# Mutating a nanobody against an Alcaligenaceae DUF4168 protein

The starting design was a nanobody modelled with its CDR3 loop lying across the helices of the target, a DUF4168 domain-containing protein from Alcaligenaceae. All structures and binding outcomes here were computed, and none was measured experimentally.

Target: MAQGNAAPANSAAPAATQIVKPTDSQLEQYARTYKKVAQTASEYQPRLDAAKSDAERQSIVQEADQRLVGVVTANGMDLADYNGISLAIQQDPALRQRVEGMIK

Starting nanobody: QVQLVESGGGLVQAGGSLRLSCAVSGRSFGLYSVGWFRQAPGKEREFVAGITLSDGSTYVADSAKGRFTISRDNAKNSVYLQMDSLKPEDTALYYCAAEWTRFIPPRPGGPGYDYWGQGTQVTVSS

Co-folded model of the target and the binder:
Amino acid sequence: MAQGNAAPANSAAPAATQIVKPTDSQLEQYARTYKKVAQTASEYQPRLDAAKSDAERQSIVQEADQRLVGVVTANGMDLADYNGISLAIQQDPALRQRVEGMIK
Amino acid sequence: QVQLVESGGGLVQAGGSLRLSCAVSGRSFGLYSVGWFRQAPGKEREFVAGITLSDGSTYVADSAKGRFTISRDNAKNSVYLQMDSLKPEDTALYYCAAEWTRFIPPRPGGPGYDYWGQGTQVTVSS
Repeated sequence: MAQGNAAPANSAAPAATQIVKPTDSQLEQYARTYKKVAQTASEYQPRLDAAKSDAERQSIVQEADQRLVGVVTANGMDLADYNGISLAIQQDPALRQRVEGMIK
Repeated sequence: QVQLVESGGGLVQAGGSLRLSCAVSGRSFGLYSVGWFRQAPGKEREFVAGITLSDGSTYVADSAKGRFTISRDNAKNSVYLQMDSLKPEDTALYYCAAEWTRFIPPRPGGPGYDYWGQGTQVTVSS
């Protein structure tokens, strides 16, 4: 069980997400994909808020995760690229501003 | 509904240490990750550290590497930020935040699934 890993590369167990610095084309594809992901994920928020047990909440999260994988891949993105770009955006304010301009 | 409550902030001299706590309550354990963010006056909120709840993996922003450590106590439903070797530039309002899905990272004002605490002030003096 690893904590405090100094390296950003996730080459060991767990198969954790690695940062992906996107090309301009990848960033545009990411923005389109993100919009669909955000829209789809928002459909689950009322159910998550209404869940009456931890087991029910976990079940809804698992259902949503499976569907969101499908949204990403249906938009032509590799999950590693999508998640890696998400991580890059979180840590790079300039990149984040560019993406937010694309997704409005 | 998920609630996050930060504590442990305060005034500390440069070189000192603080431990921030984020208590996670409500129907909370479908969450994917918890992270710490900070906002200094006149600056945008920035990511500090995060922990993935399923496997305990962590990431710490470059500005905090070697000085800050994020950890979790499952029994207390809490996430901690241990801050060592504090500098005046670490002065900020510190927030914990959670996301329920790996596909939409938490961020202020962004679309998606942000659960945010109220923040706890850390002030580092000379």

Numbering ran sequentially along each chain, without an antibody scheme. In CDR3, W100 rested against target A41, Y44, L48 and A64, F103 occupied a hydrophobic patch, and R102 and R107 formed salt bridges with target D65 and E100, respectively. R27 in CDR1 reached the target loop at A51 and K52, while framework E44 and F47 met target R96 and Q90. This was the first working design.

## Trial 1: F29T, Y59E, F103D

F29T, Y59E and F103D sharply reduced predicted binding, leaving no reliable pose. F29 in CDR1 and Y59 in CDR2 had only grazed the target, but F103 had nestled among target L68, V69, V72, L79 and Y82. A carboxylate was probably costly to bury there.

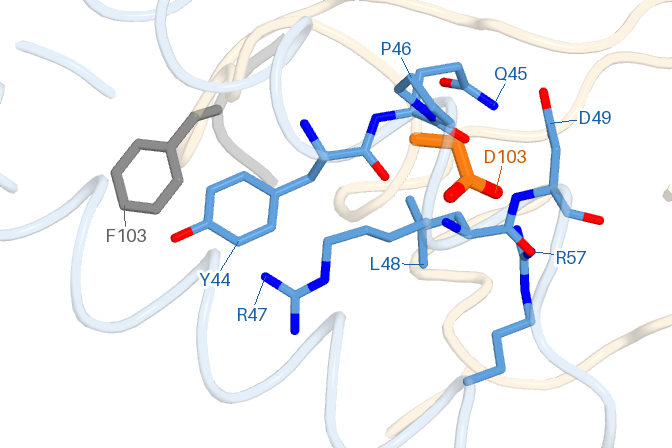
F103D overlaid on the earlier pose, with the old side chain gray, the new one orange, and target residues including Y44, Q45 and L48 blue. Each close-up shows one of several predicted models, with close polar atoms joined by dashes; a bond that most other predictions lack is treated as absent in the text.

## Trial 2: L31E, R102Y, Y113F

With L31E, R102Y and Y113F, the modelled interaction became much weaker, and the binder could not be placed confidently. Tyrosine could not reproduce R102's salt bridge to target D65. Y113 in CDR3, previously hydrogen-bonded to the backbone of target S42, lost its hydroxyl. Either may have mattered more than L31's faint touch on target R57.

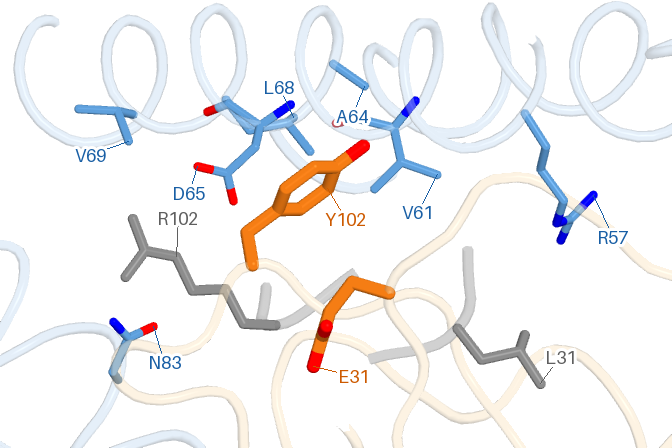
R102Y and L31E overlaid on the earlier pose, with target R57, V61 and D65.

## Trial 3: D55Y, F103R, P111W

Predicted affinity fell steeply with D55Y, F103R and P111W, and no dependable pose emerged. D55 had contacted target P14, and P111 had brushed target Y34 and A38. Taken with trial 1, this suggested that the patch around binder position 103 disfavored charge of either sign.

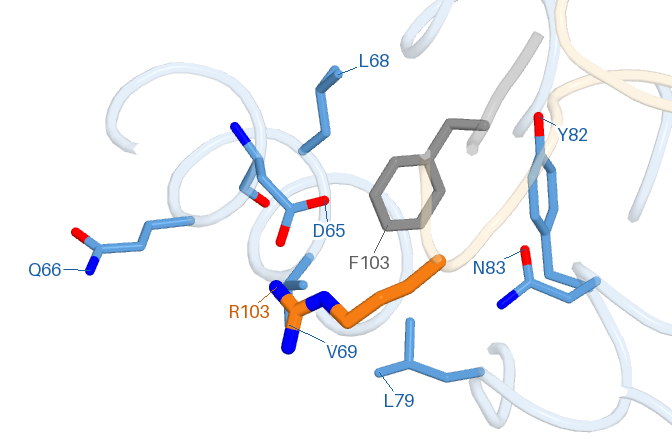
F103R overlaid on the earlier pose, with target L68, V69, L79 and Y82.

## Trial 4: F29I, L31I, R107F

The variant carrying F29I, L31I and R107F was predicted to bind more tightly and became the working design. Position 107 exchanged a hydrogen bond to target Y34 and a salt bridge to E100 for packing against target Y34, R96, V99, E100 and I103. A ring plausibly suited this surface, since even charged residues offer nonpolar stems.

As the pose shifted, I29 settled against target D54 and R57, adding a backbone hydrogen bond to the latter. I31 remained peripheral. The mutations' individual contributions could not be separated.

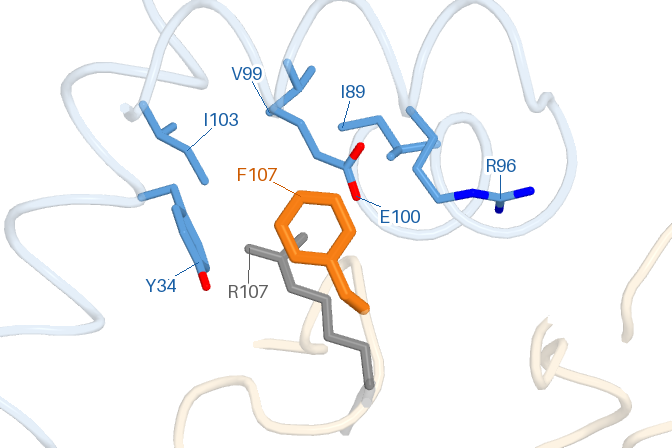
R107F with target Y34, R96, V99, E100 and I103.

## Trial 5: Y59F, F103Y, F107L

Y59F, F103Y and F107L were predicted to diminish binding greatly. L107 lost target V99, E100 and I103, while Y103 brought a hydroxyl to a largely nonpolar site and lost target V72. In the altered pose, F59 moved from target L87 to Q90 and R96, and W100's hydrogen bond to target Q45 disappeared.

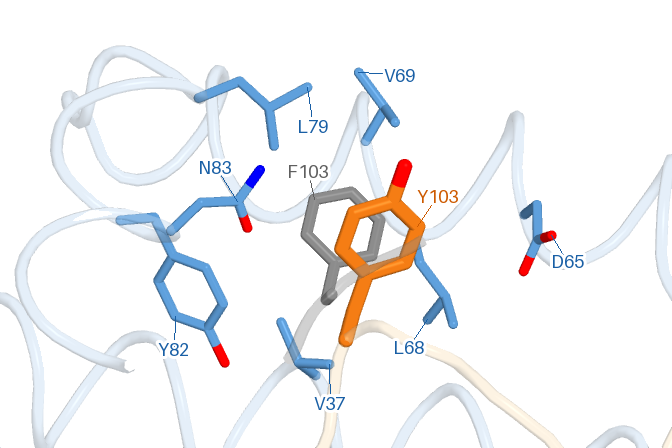
F103Y with target D65, L68, V69, L79 and Y82.

## Trial 6: Y59R, W100T, P106H

After Y59R, W100T and P106H, predicted binding was far weaker and the placement uncertain. Threonine was probably too small to cover W100's site. The other mutations altered residues that had leaned on target L87 (Y59) and on target Y30, Y34 and I89 (P106).

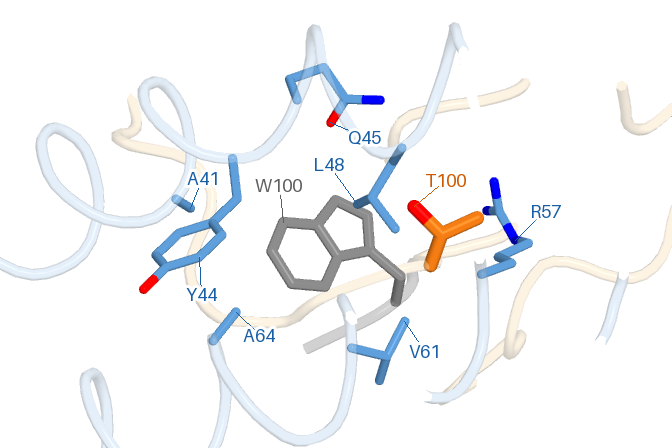
W100T overlaid on the earlier pose, with target A41, Y44, L48 and A64.

## Trial 7: R27N, R102K, F107A

R27N, R102K and F107A produced a large drop in predicted affinity, with no trustworthy pose. Lysine preserved the charge at 102, but asparagine could not keep R27's salt bridge to target D54, and alanine removed the ring spanning target Y34, V99 and I103.

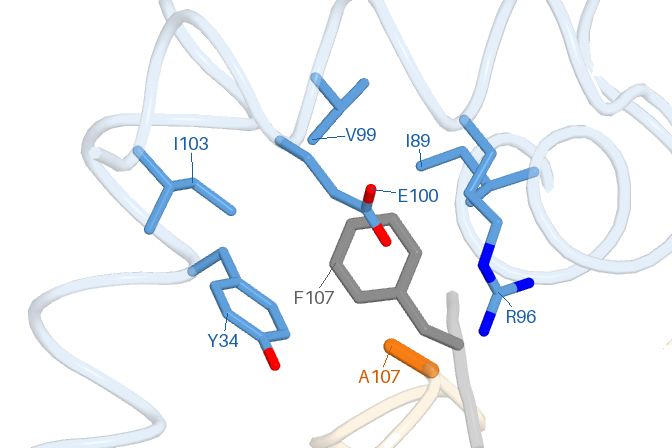
F107A with target Y34, V99 and I103.

## Trial 8: W100F, R102Y, Y115T

The modelled interaction weakened severely under W100F, R102Y and Y115T, and the pose was unresolved. W100 and Y115 had both hydrogen-bonded to target Q45. Phenylalanine lacks the indole NH and threonine lacks tyrosine's reach, which may have compounded the loss of charge opposite target D65.

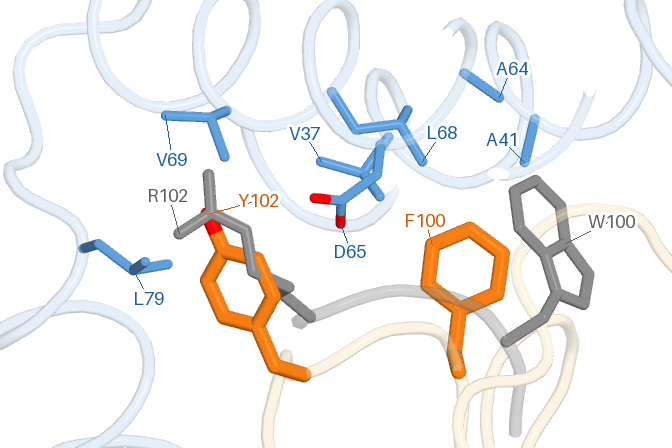
R102Y and W100F with target A41, A64, D65 and L68.

## Trial 9: I29F, I104L, F107G

With I29F, I104L and F107G, the nanobody was predicted to bind more weakly. G107 only skimmed target R96 and E100, whereas F29 kept the backbone hydrogen bond to target R57. Position 104 moved from target N83, S86 and L87 to Y34, V37 and A38, a rearrangement that perhaps cushioned the missing ring.

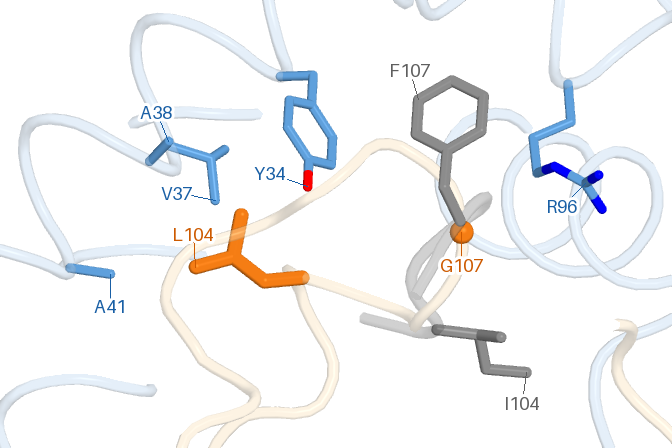
I104L and F107G with target Y34, V37, A38 and R96, the old binder overlaid on the new pose.

## Trial 10: Y59A, E99Q, P106Y

Y59A, E99Q and P106Y greatly increased predicted affinity, and all were carried into the working design. Their own contacts did not explain the gain: A59 and Y106 touched the target less than their predecessors, and position 99 still had no steady partner.

The benefit may have come from a shift in pose, which let framework D62 (backbone to backbone) and K65 hydrogen-bond to target Q91, although it also brought binder E44 near the similarly charged target E100.

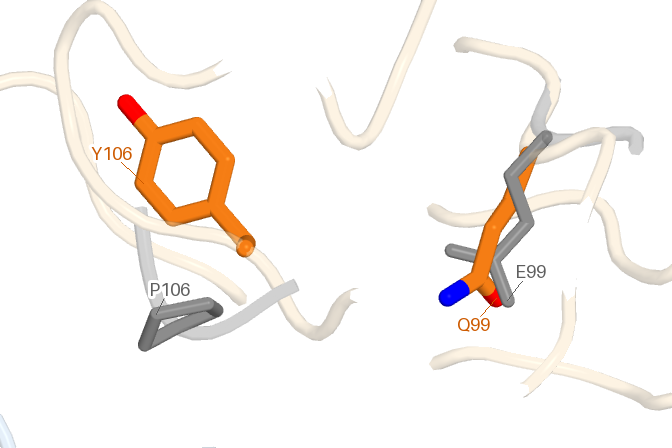
P106Y and E99Q, the old binder overlaid on the new pose, with no target residue close enough to draw.

## Trial 11: G30L, S57E, F107V

Against the new working design, G30L, S57E and F107V left predicted binding much reduced. F107 had covered target Y34, I89, R96, V99, E100 and I103, but the short valine reached only E100. L30 met target R57, E57 in the binder found no lasting contact, and I29 lost its backbone hydrogen bond.

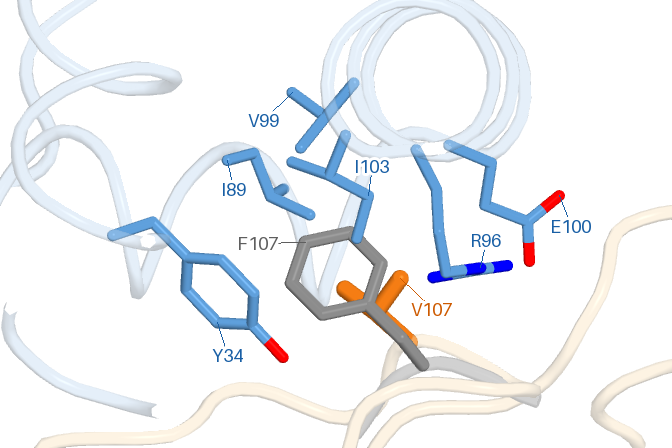
F107V with target Y34, I89, E100 and I103.

## Trial 12: I31L, S57L, F107L

Much weaker binding was predicted for I31L, S57L and F107L. Binder positions 31 and 57 still made little or no contact, and L107 retained most of the ring's partners, except target E100. The framework hydrogen bonds to target Q91 vanished, possibly explaining more than the local changes did.

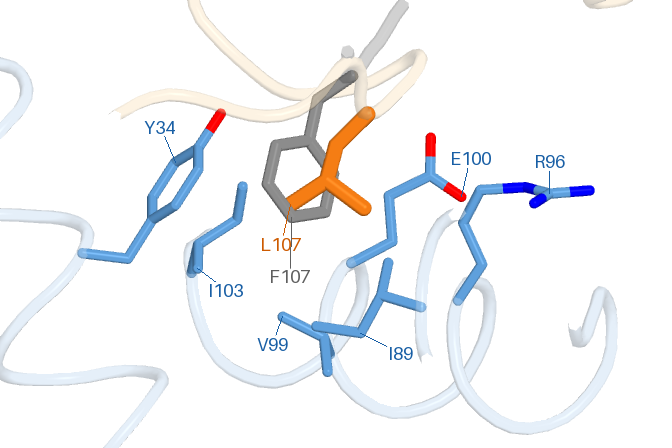
F107L with target Y34, I89, R96, V99 and I103.

## Trial 13: R102T, P111Y, Y115H

R102T, P111Y and Y115H cut predicted affinity heavily and gave no convincing pose. Position 102 again lost the charge that paired with target D65. Tyrosine may also have crowded P111's place against target A38, while histidine offered target R57 a smaller ring.

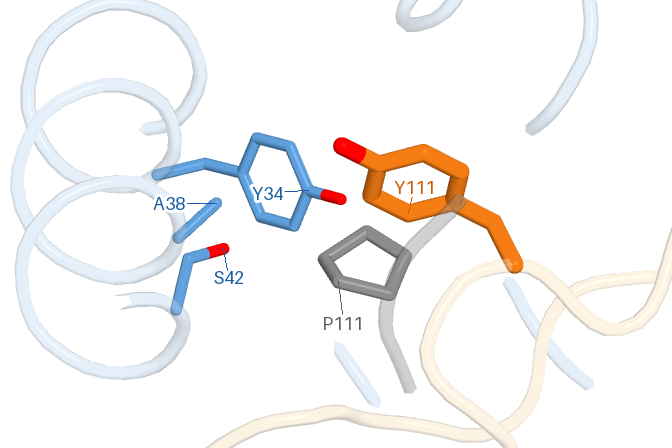
P111Y overlaid on the earlier pose, with target Y34, A38 and S42.

## Trial 14: I29F, G30I, F107R

Introducing I29F, G30I and F107R made the modelled interaction far weaker. The restored R107 merely brushed target Y34, without recovering its original salt bridge. I30 gained packing on target V61, but position 29's hydrogen bond to target R57 and the framework bonds to target Q91 were lost.

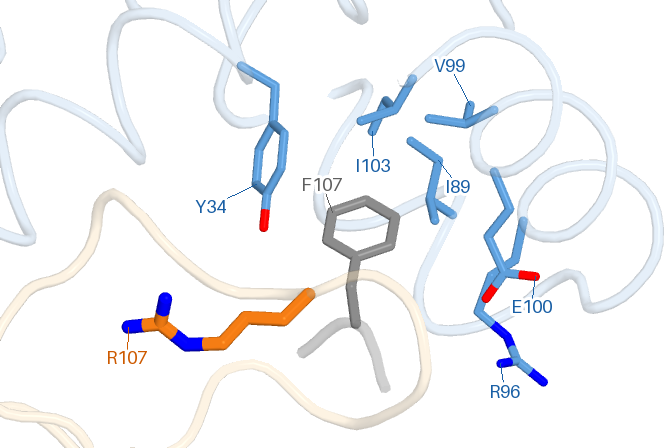
F107R with target Y34, R96 and E100.

## Trial 15: R27Y, I31M, S54F

Predicted binding was essentially unchanged by R27Y, I31M and S54F, so the working design was kept. Y27 stayed against target D54 and R57 but gave up arginine's salt bridge and hydrogen bond. New packing may have compensated, with M31 on target R57 and Q58, and F54 in CDR2 on target V61 and Q62.

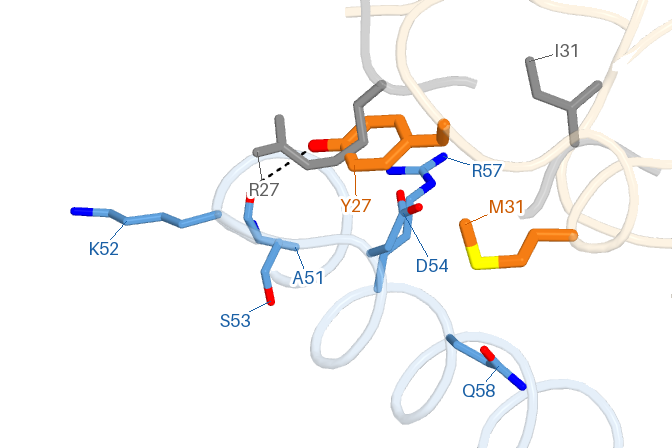
R27Y and I31M with target K52, D54, R57 and Q58.

## Trial 16: I29W, P105V, D114E

A large decrease in predicted affinity followed I29W, P105V and D114E. Local contacts offered little explanation: W29 kept isoleucine's partners, V105 added contacts with target Y34 and Q90, and position 114 no longer sat near the acidic target D49. Once more, however, the framework's hydrogen bonds to target Q91 were gone.

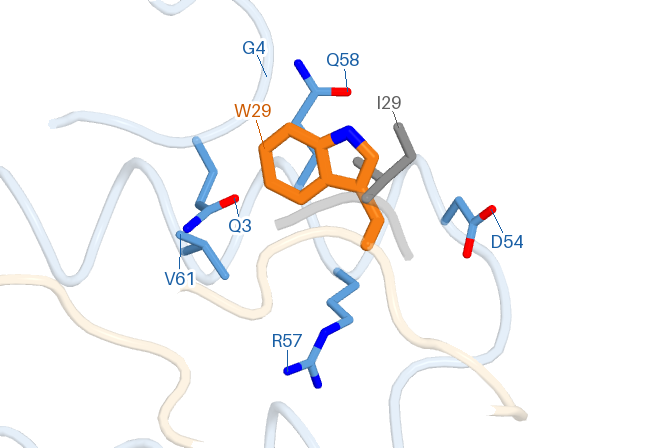
I29W with target D54, R57 and Q58.

## Trial 17: G56Y, W100Y, F107I

G56Y, W100Y and F107I were predicted to diminish binding sharply, and no pose could be trusted. G56 in CDR2 had made no steady contact, so the likelier cause was the reshaping of the aromatic anchors at 100 and 107.

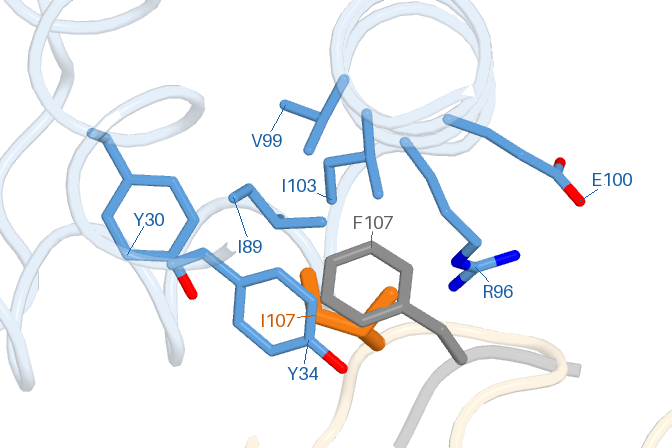
F107I with target Y30, Y34, I89 and I103.

## The final design

The working design from trial 10 was the best overall and was predicted to bind far more tightly than the start. It carried F29I, L31I, Y59A, E99Q, P106Y and R107F.

Final nanobody: QVQLVESGGGLVQAGGSLRLSCAVSGRSIGIYSVGWFRQAPGKEREFVAGITLSDGSTAVADSAKGRFTISRDNAKNSVYLQMDSLKPEDTALYYCAAQWTRFIPYFPGGPGYDYWGQGTQVTVSS

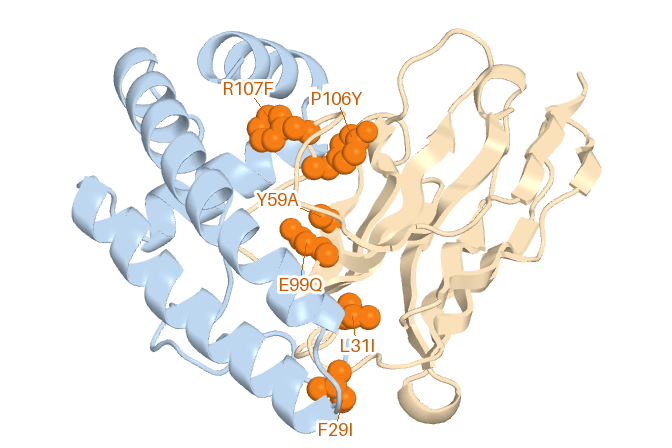
The final complex, with the target pale blue, the binder pale orange, and side chains differing from the start as orange spheres.

## What the predictions favored

Because mutations always came in groups, preferences at single positions remained inferences. The predictions favored a CDR3 anchored by aromatic side chains: tryptophan at 100 beside target Y44 and Q45, phenylalanine at 103 among target L68, V72 and Y82, and phenylalanine at 107 across target Y34, V99 and I103. They also favored arginine at 102 opposite target D65, isoleucine at 29 near target D54 and R57, and a pose letting framework D62 and K65 bond to target Q91, as seen with A59, Q99 and Y106. Binder positions 27, 31 and 54 tolerated a joint change.

The changes to avoid, judging by predicted binding, were charge or a hydroxyl at 103, smaller residues at 100, replacement of R102, and nonaromatic residues at 107. Extra local contacts did not appear to make up for losing the framework's hold on target Q91.